Interviewer: The target is archaeal elongation factor 1-beta: MGEVLVTYKIMPEGVETDLDGLLSKIKEKINVERIEKEPIAFGLVALKVSVRVEDAGRATEEIEKFLSELTEVGSVEVVEMTRLL

The starting antibody Fv, numbered sequentially along its heavy (H:) and light (L:) chains, is: VH: EVQLVESGGGLVQPGGSLRLSCAASGFTSRDLGHSWVRQAPGKGLEWVANIDAYTGSTYYLDSLKGRFTISRDNAKNSLYLQMNSLRAEDTAVYYCARFGLKNGEISYPWGQGTLVTVSS VL: DIQMTQSPSSLSASVGDRVTITCRASQGISSMLAWYQQKPGKAPKLLLYAASTLQSGVPSRFSGSGSGTDFTLTISSLQPEDFATYYCQQDDSYPWTFGQGTKVEIK

Predicted structure:
Amino acid sequence: MGEVLVTYKIMPEGVETDLDGLLSKIKEKINVERIEKEPIAFGLVALKVSVRVEDAGRATEEIEKFLSELTEVGSVEVVEMTRLL
Amino acid sequence: EVQLVESGGGLVQPGGSLRLSCAASGFTSRDLGHSWVRQAPGKGLEWVANIDAYTGSTYYLDSLKGRFTISRDNAKNSLYLQMNSLRAEDTAVYYCARFGLKNGEISYPWGQGTLVTVSS
Amino acid sequence: DIQMTQSPSSLSASVGDRVTITCRASQGISSMLAWYQQKPGKAPKLLLYAASTLQSGVPSRFSGSGSGTDFTLTISSLQPEDFATYYCQQDDSYPWTFGQGTKVEIK
Repeated sequence: MGEVLVTYKIMPEGVETDLDGLLSKIKEKINVERIEKEPIAFGLVALKVSVRVEDAGRATEEIEKFLSELTEVGSVEVVEMTRLL
Repeated sequence: EVQLVESGGGLVQPGGSLRLSCAASGFTSRDLGHSWVRQAPGKGLEWVANIDAYTGSTYYLDSLKGRFTISRDNAKNSLYLQMNSLRAEDTAVYYCARFGLKNGEISYPWGQGTLVTVSS
Repeated sequence: DIQMTQSPSSLSASVGDRVTITCRASQGISSMLAWYQQKPGKAPKLLLYAASTLQSGVPSRFSGSGSGTDFTLTISSLQPEDFATYYCQQDDSYPWTFGQGTKVEIK
């Protein structure tokens, strides 16, 4: 049974969304391994957060659902999955 | 399928005013912002103004501040550009454009434009 | 304001040629650059954003590269429908600014 590092790309609701406030909400519920702010275009900046999860699959879906339900979040996509030894 | 249709262009004398409209239909993406961009005959593109879809904050090309006002009417799904104190150099085709997200990707459709001619 | 300088202003090429258009910003804009195609009498169409991200539905013969101040748009094998004027645009800061355009003509 191994862990997986899952990276979520989080598109905020708007160009002027408070990313630091959003990140704080995420950290209250999820143990985030890595954080990156990724400028996209036209003033839009995405958050990429990486999380260690068990190799069960359900945790990945539950995290994605939680993120997608935040009011500050426009969309969520898993962009990377890496098995850890 | 997104459709943007500009209207309100025409011939106006220097110092006059016009109000451009941009009606949108068929949007299934999430809006991030709305833009006006103009193109003088035979010339390149010049950004005019933006309005943020979330906050309503407005941004203008500095030389147009105070003369041009961008606004929107969400009930009519329409974008407007009020142009006052028009000058000959404002003669251009005016495009509206609407950027948003579709499937996590940027979408930035443009209308076909409306011609504004400022001449004596 | 950030000035965008395109090169060349125009070019002629044959179907099947590789075409490269360059765009230089007067200051660093990281990867905050978009490319547009405009055909005569039509509105511009977004081709790429974030310097290298291809818009959905745009043919894979179009590609972009660069970061900082120097950017390129490449058409790997020019097609007859690629006759158009191409514009770069920085979106790093307001006012957003465009290059002056590059007209691509098919021989």

Designer: Every structure and every change in binding described here is computed, not measured.

Interviewer: True or false: with H:N103D, the binder is predicted to bind less well than the starting design, our reference.

Designer: False; it is predicted to bind better, and becomes the reference. Neither H:Asn103 nor H:Asp103, in CDR-H3, keeps a lasting contact with the target. The mutation adds a negative charge with little change in shape, but the contacts don't explain the gain.

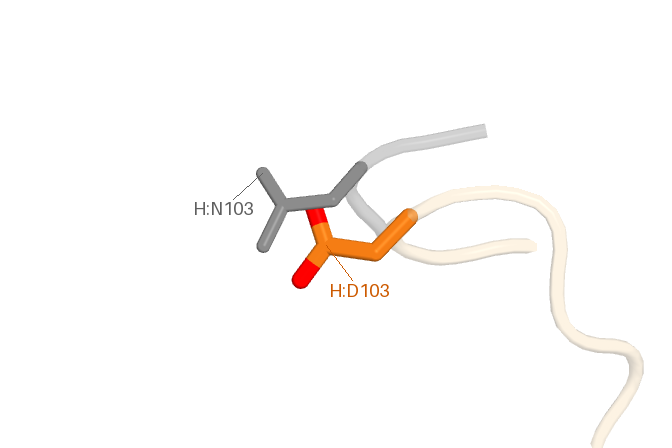
H:N103D, with no target residue near enough to draw; in the close-ups, old side chains are gray, new ones orange and target residues blue. Throughout, dashed lines are the polar contacts of just the one model drawn; the discussion ignores those that don't recur across predictions.

Interviewer: Does the H:T55S design show enhanced predicted affinity over the reference?

Designer: No, diminished. In CDR-H2, both H:Thr55 and H:Ser55 lie against the target's Glu16 and hydrogen-bond to it. Since that bond survives, the missing methyl group may have helped hold the hydroxyl in position.

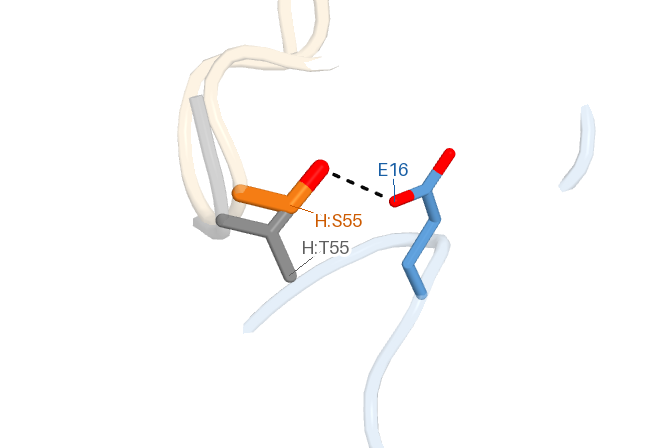
H:T55S beside the target's Glu16.

Interviewer: Briefly: H:D52S/H:S57T and predicted binding?

Designer: No real effect, so the reference stays. In CDR-H2, H:Asp52 puts a negative charge near the target's Glu16, and H:Ser52 replaces that with a hydrogen bond. But H:Ser57 already bonds to Glu16, whereas H:Thr57 only grazes it, and H:Tyr59 loses its packing there. The gains and losses may cancel.

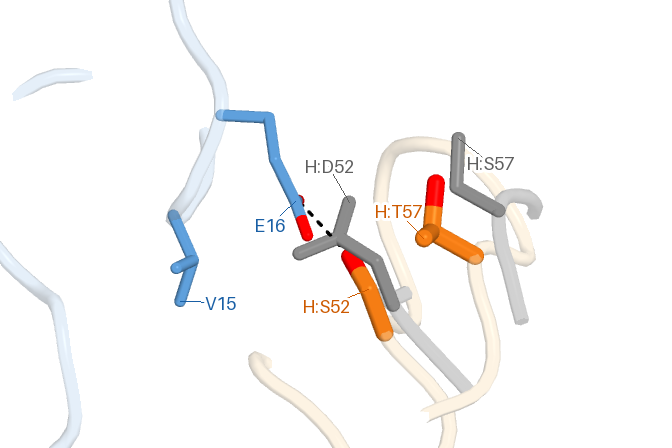
H:D52S/H:S57T with the target's Val15 and Glu16.

Interviewer: How should L:D91V rank against the reference in predicted binding?

Designer: Far below it. L:Asp91, in CDR-L3, rests against the target's Phe42 and hydrogen-bonds to its backbone. L:Val91 still touches Phe42 and makes a backbone-to-backbone bond with the target's Gly43, but its side chain cannot hydrogen-bond. I infer that this site needs a polar partner. Contacts also shift around CDR-H2, where H:Thr55 loses its bond to the target's Glu16.

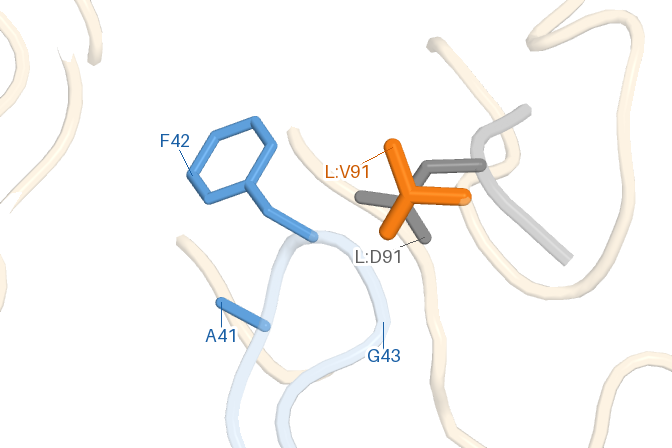
L:D91V with the target's Ala41, Phe42 and Gly43.

Interviewer: True or false: with H:Y54F, the modelled binder no longer holds the target as well as the reference.

Designer: True, it is predicted to bind less well. H:Tyr54, in CDR-H2, lies along the target's Glu13, Gly14, Glu16 and Thr17. H:Phe54 retains only Glu13 and Gly14, and H:Arg30 loses a hydrogen bond to the backbone of the target's Pro12. Covering less of this loop may be the cost.

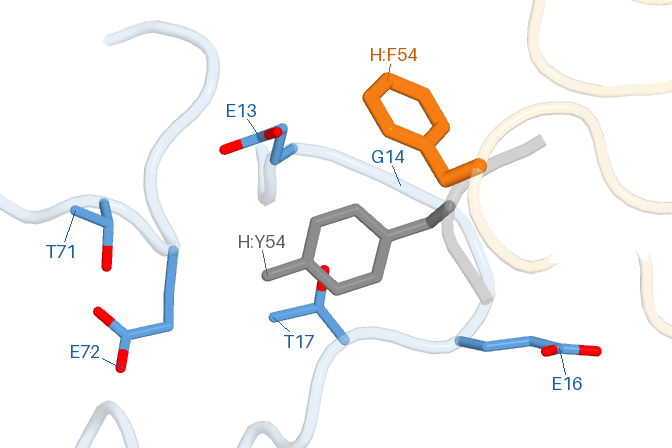
H:Y54F with the target's Glu13, Gly14, Glu16 and Thr17.

Interviewer: Is affinity expected to be enhanced with L:Y49D?

Designer: No, greatly diminished. L:Tyr49 is a framework residue that leans on the target's Ala41. With L:Asp49, the prediction gives no reliable arrangement of the complex, so I can't describe new contacts. A short, charged side chain is probably a poor substitute for a ring beside this nonpolar patch.

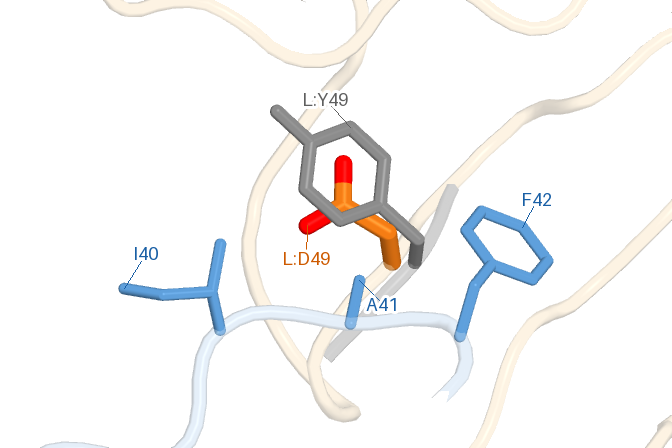
L:Y49D with the target's Ile40, Ala41 and Phe42.

Interviewer: In brief, what does H:Y108R do to computed binding?

Designer: Impairs it severely. H:Tyr108, in CDR-H3, is one of the side chains surrounding the target's Phe42. H:Arg108 still reaches Phe42, but trades a ring for a flexible, charged chain that likely fits this hydrophobic site less well. Elsewhere, H:Tyr54 loses touch with the target's Glu16 and Thr17.

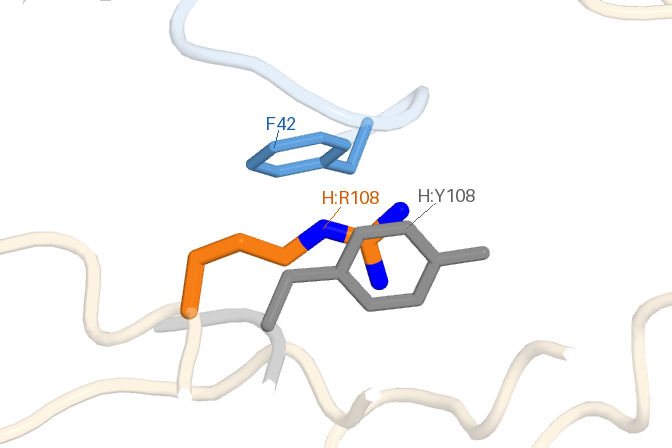
H:Y108R beside the target's Phe42.

Interviewer: Where do the predictions place L:D91G relative to the reference?

Designer: Below it. L:Gly91 gives up both the packing and the hydrogen bond that L:Asp91 has with the target's Phe42. Like valine, it bonds backbone-to-backbone with the target's Gly43, apparently without making up the loss. Glycine costs less than valine, perhaps because leaving a gap is easier than burying a branched, nonpolar group against polar backbone.

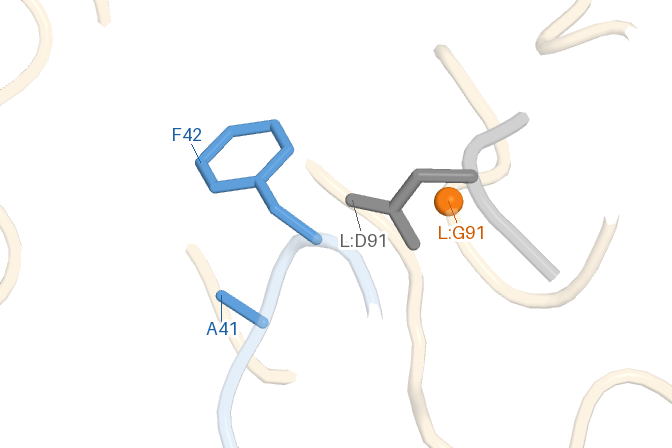
L:D91G with the target's Ala41 and Phe42.

Interviewer: True or false: H:I106Y leaves the binder with weaker predicted binding than the reference.

Designer: True, much weaker. H:Ile106, in CDR-H3, nestles against the target's Ile40 and Phe42. With H:Tyr106, the binder has no trustworthy placement on the target. My inference is that the longer ring and its hydroxyl don't fit where a compact aliphatic group sits.

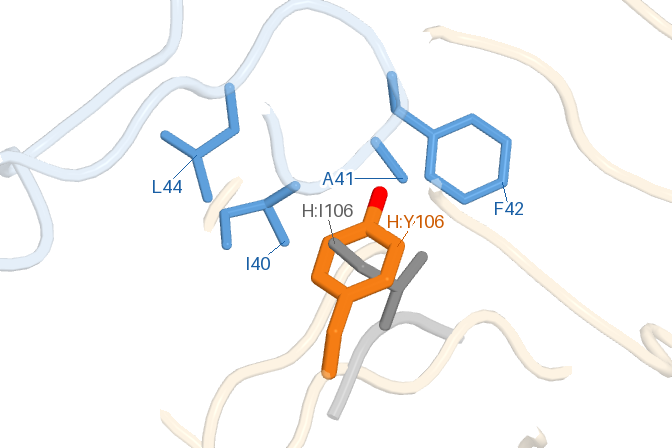
H:I106Y with the target's Ile40, Ala41, Phe42 and Leu44.

Interviewer: Does H:D52N/H:S57K enhance modelled affinity over the reference?

Designer: No, it diminishes it. H:Asn52 removes the like charge near the target's Glu16 and bonds to the backbone of its Val15. However, H:Lys57 finds no stable partner, so the H:Ser57 bond to Glu16 goes, as does the one from H:Thr55. Complementary charge seems insufficient when those hydroxyl bonds are lost, though neither mutation is tested alone.

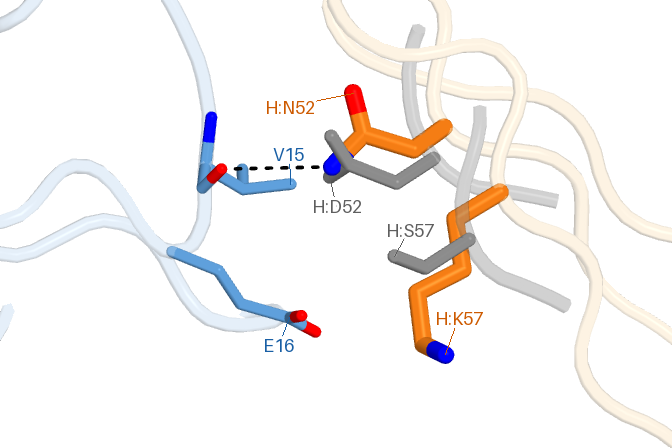
H:D52N/H:S57K with the target's Val15 and Glu16.

Interviewer: Briefly: H:Y54L and predicted binding?

Designer: Improves it, and this design becomes the reference. H:Leu54 keeps the tyrosine's contacts with the target's Glu13, Gly14 and Thr17, while letting go of Glu16. Phenylalanine also lacks the hydroxyl, but loses Thr17 as well. That suggests shape matters here, with branched leucine following the loop better than a flat ring.

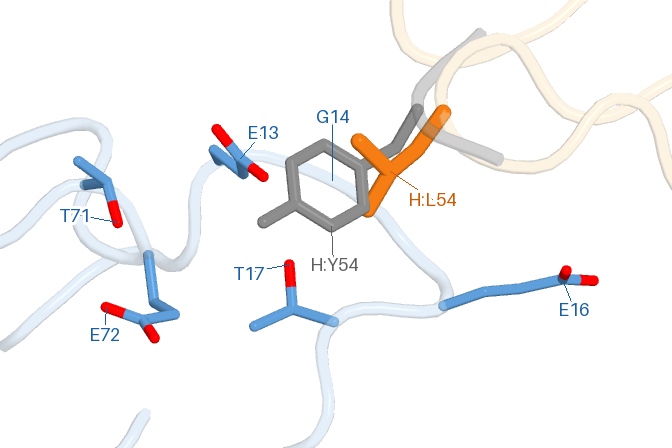
H:Y54L with the target's Glu13, Gly14, Glu16 and Thr17.

Interviewer: How should H:G100Q/H:G104F be ranked against the reference for expected binding?

Designer: Above it, so both CDR-H3 mutations are carried forward. Neither H:Gly100 nor H:Gln100 holds a persistent contact with the target. H:Gly104 just brushes the target's Met11, whereas H:Phe104 spreads across Lys9, Met11, Ser75, Val76 and Glu77 on its strands. H:Phe99 also gains contact with the target's Val15, Ala41 and Leu44. Covering methionine and the carbon portions of its neighbours with a ring is a plausible benefit, but the two mutations arrive together and the credit can't be divided.

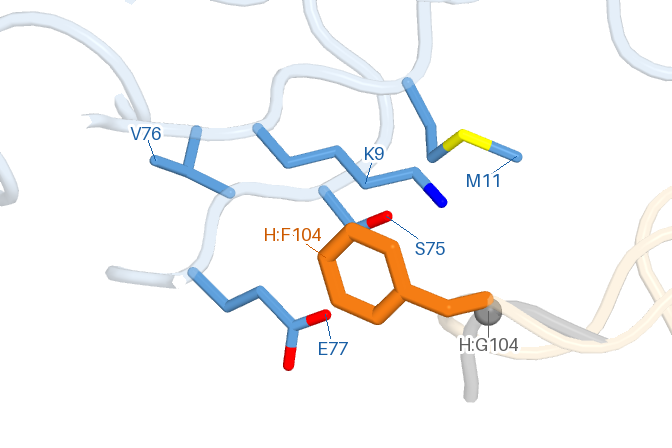
H:G104F with the target's Lys9, Met11, Ser75, Val76 and Glu77.

Interviewer: True or false: with H:L101W/H:Y108W, predicted binding falls short of the reference.

Designer: True, by a wide margin. In CDR-H3, H:Trp101 touches the target's Met11 as leucine does, and H:Trp108 touches its Phe42 as tyrosine does. The extra bulk gains no new partners. Meanwhile, H:Arg30 loses its bond to the backbone of the target's Glu13, and the H:Asp103 backbone loses a bond to the target's Ser75. The larger rings may push the binder out of position.

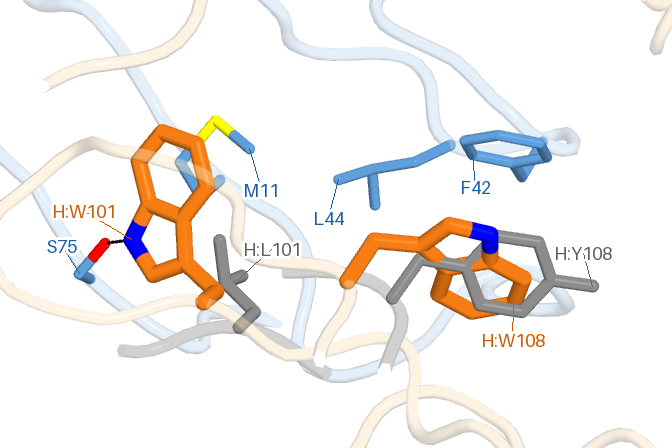
H:L101W/H:Y108W with the target's Met11, Phe42, Leu44 and Ser75.

Interviewer: Does H:Y108W alone show enhanced predicted affinity over the reference?

Designer: No, diminished, though less than with the pair, which suggests H:L101W adds its own penalty there. H:Trp108 still meets the target's Phe42, but L:Asp91 loses contact with the target's Ala41. With arginine also unfavorable, this position seems to prefer tyrosine's size and shape over just any large side chain.

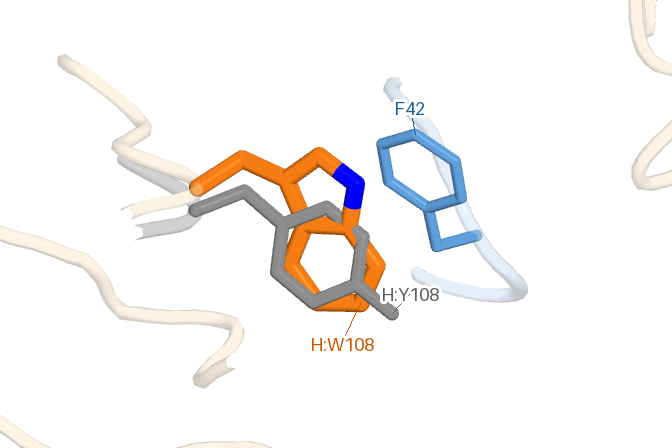
H:Y108W beside the target's Phe42.

Interviewer: H:F99L and computed binding?

Designer: Essentially no effect, and the reference stays. H:Phe99, in CDR-H3, touches the target's Val15, Ala41, Phe42 and Leu44, while H:Leu99 keeps only Phe42. Other residues may compensate: H:Ile106 picks up the target's Leu44, H:Leu32 its Gly14 and L:Met32 its Ile40, although some contacts elsewhere are lost.

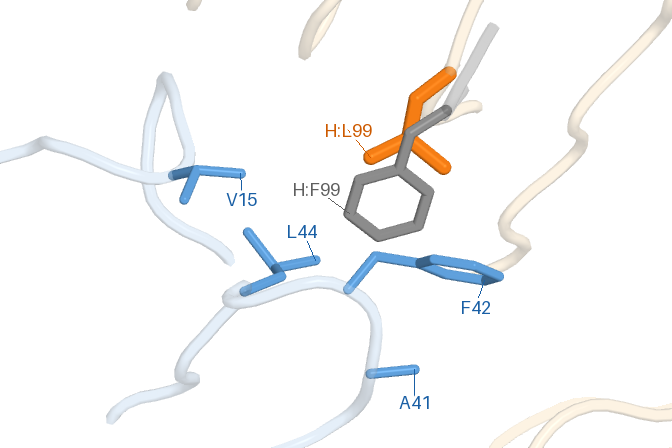
H:F99L with the target's Val15, Ala41, Phe42 and Leu44.

Interviewer: Which design is best overall?

Designer: The one carrying H:Y54L/H:G100Q/H:N103D/H:G104F. It is predicted to bind far better than the start, with a confidently modelled interface.

Its sequence is: VH: EVQLVESGGGLVQPGGSLRLSCAASGFTSRDLGHSWVRQAPGKGLEWVANIDALTGSTYYLDSLKGRFTISRDNAKNSLYLQMNSLRAEDTAVYYCARFQLKDFEISYPWGQGTLVTVSS VL: DIQMTQSPSSLSASVGDRVTITCRASQGISSMLAWYQQKPGKAPKLLLYAASTLQSGVPSRFSGSGSGTDFTLTISSLQPEDFATYYCQQDDSYPWTFGQGTKVEIK

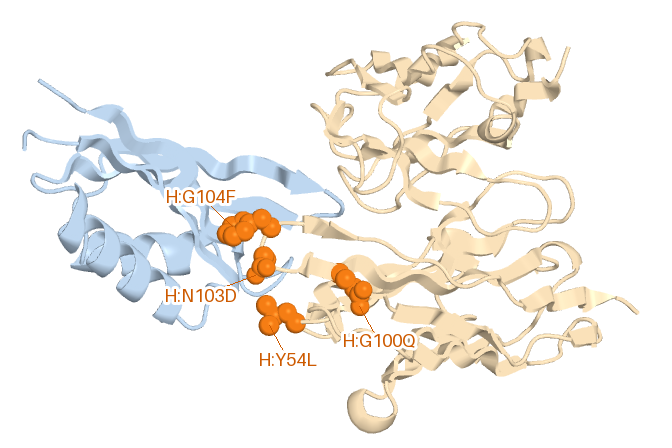
The final complex, with the target pale blue, the binder pale orange and side chains that differ from the start as orange spheres.

Interviewer: What does this target want from a binder?

Designer: The predictions favor a close-fitting, largely hydrophobic pocket around the target's Phe42, lined by H:Phe99, H:Ile106, H:Tyr108, L:Ala34, L:Leu46 and L:Trp96. L:Tyr49 covers the neighbouring Ile40 and Ala41, while L:Asp91 provides a polar partner for the Phe42 backbone. Leucine is tolerated at H:99.

On the target's loop from Glu13 to Thr17, they favor leucine at H:54 and hydroxyl groups from H:Thr55, H:Ser57 and H:Tyr59 around Glu16. On the strands around the target's Met11, they favor H:Leu101 and the ring of H:Phe104, the latter tested only alongside H:Gln100. Aspartate at H:103 is preferred to asparagine, for unclear reasons.

They argue against charge at L:49 or H:108, larger rings at H:106 or H:108 and probably H:101, valine or glycine at L:91, phenylalanine at H:54, serine at H:55, and giving up the hydrogen bonds to the target's Glu16 for a nearby positive charge.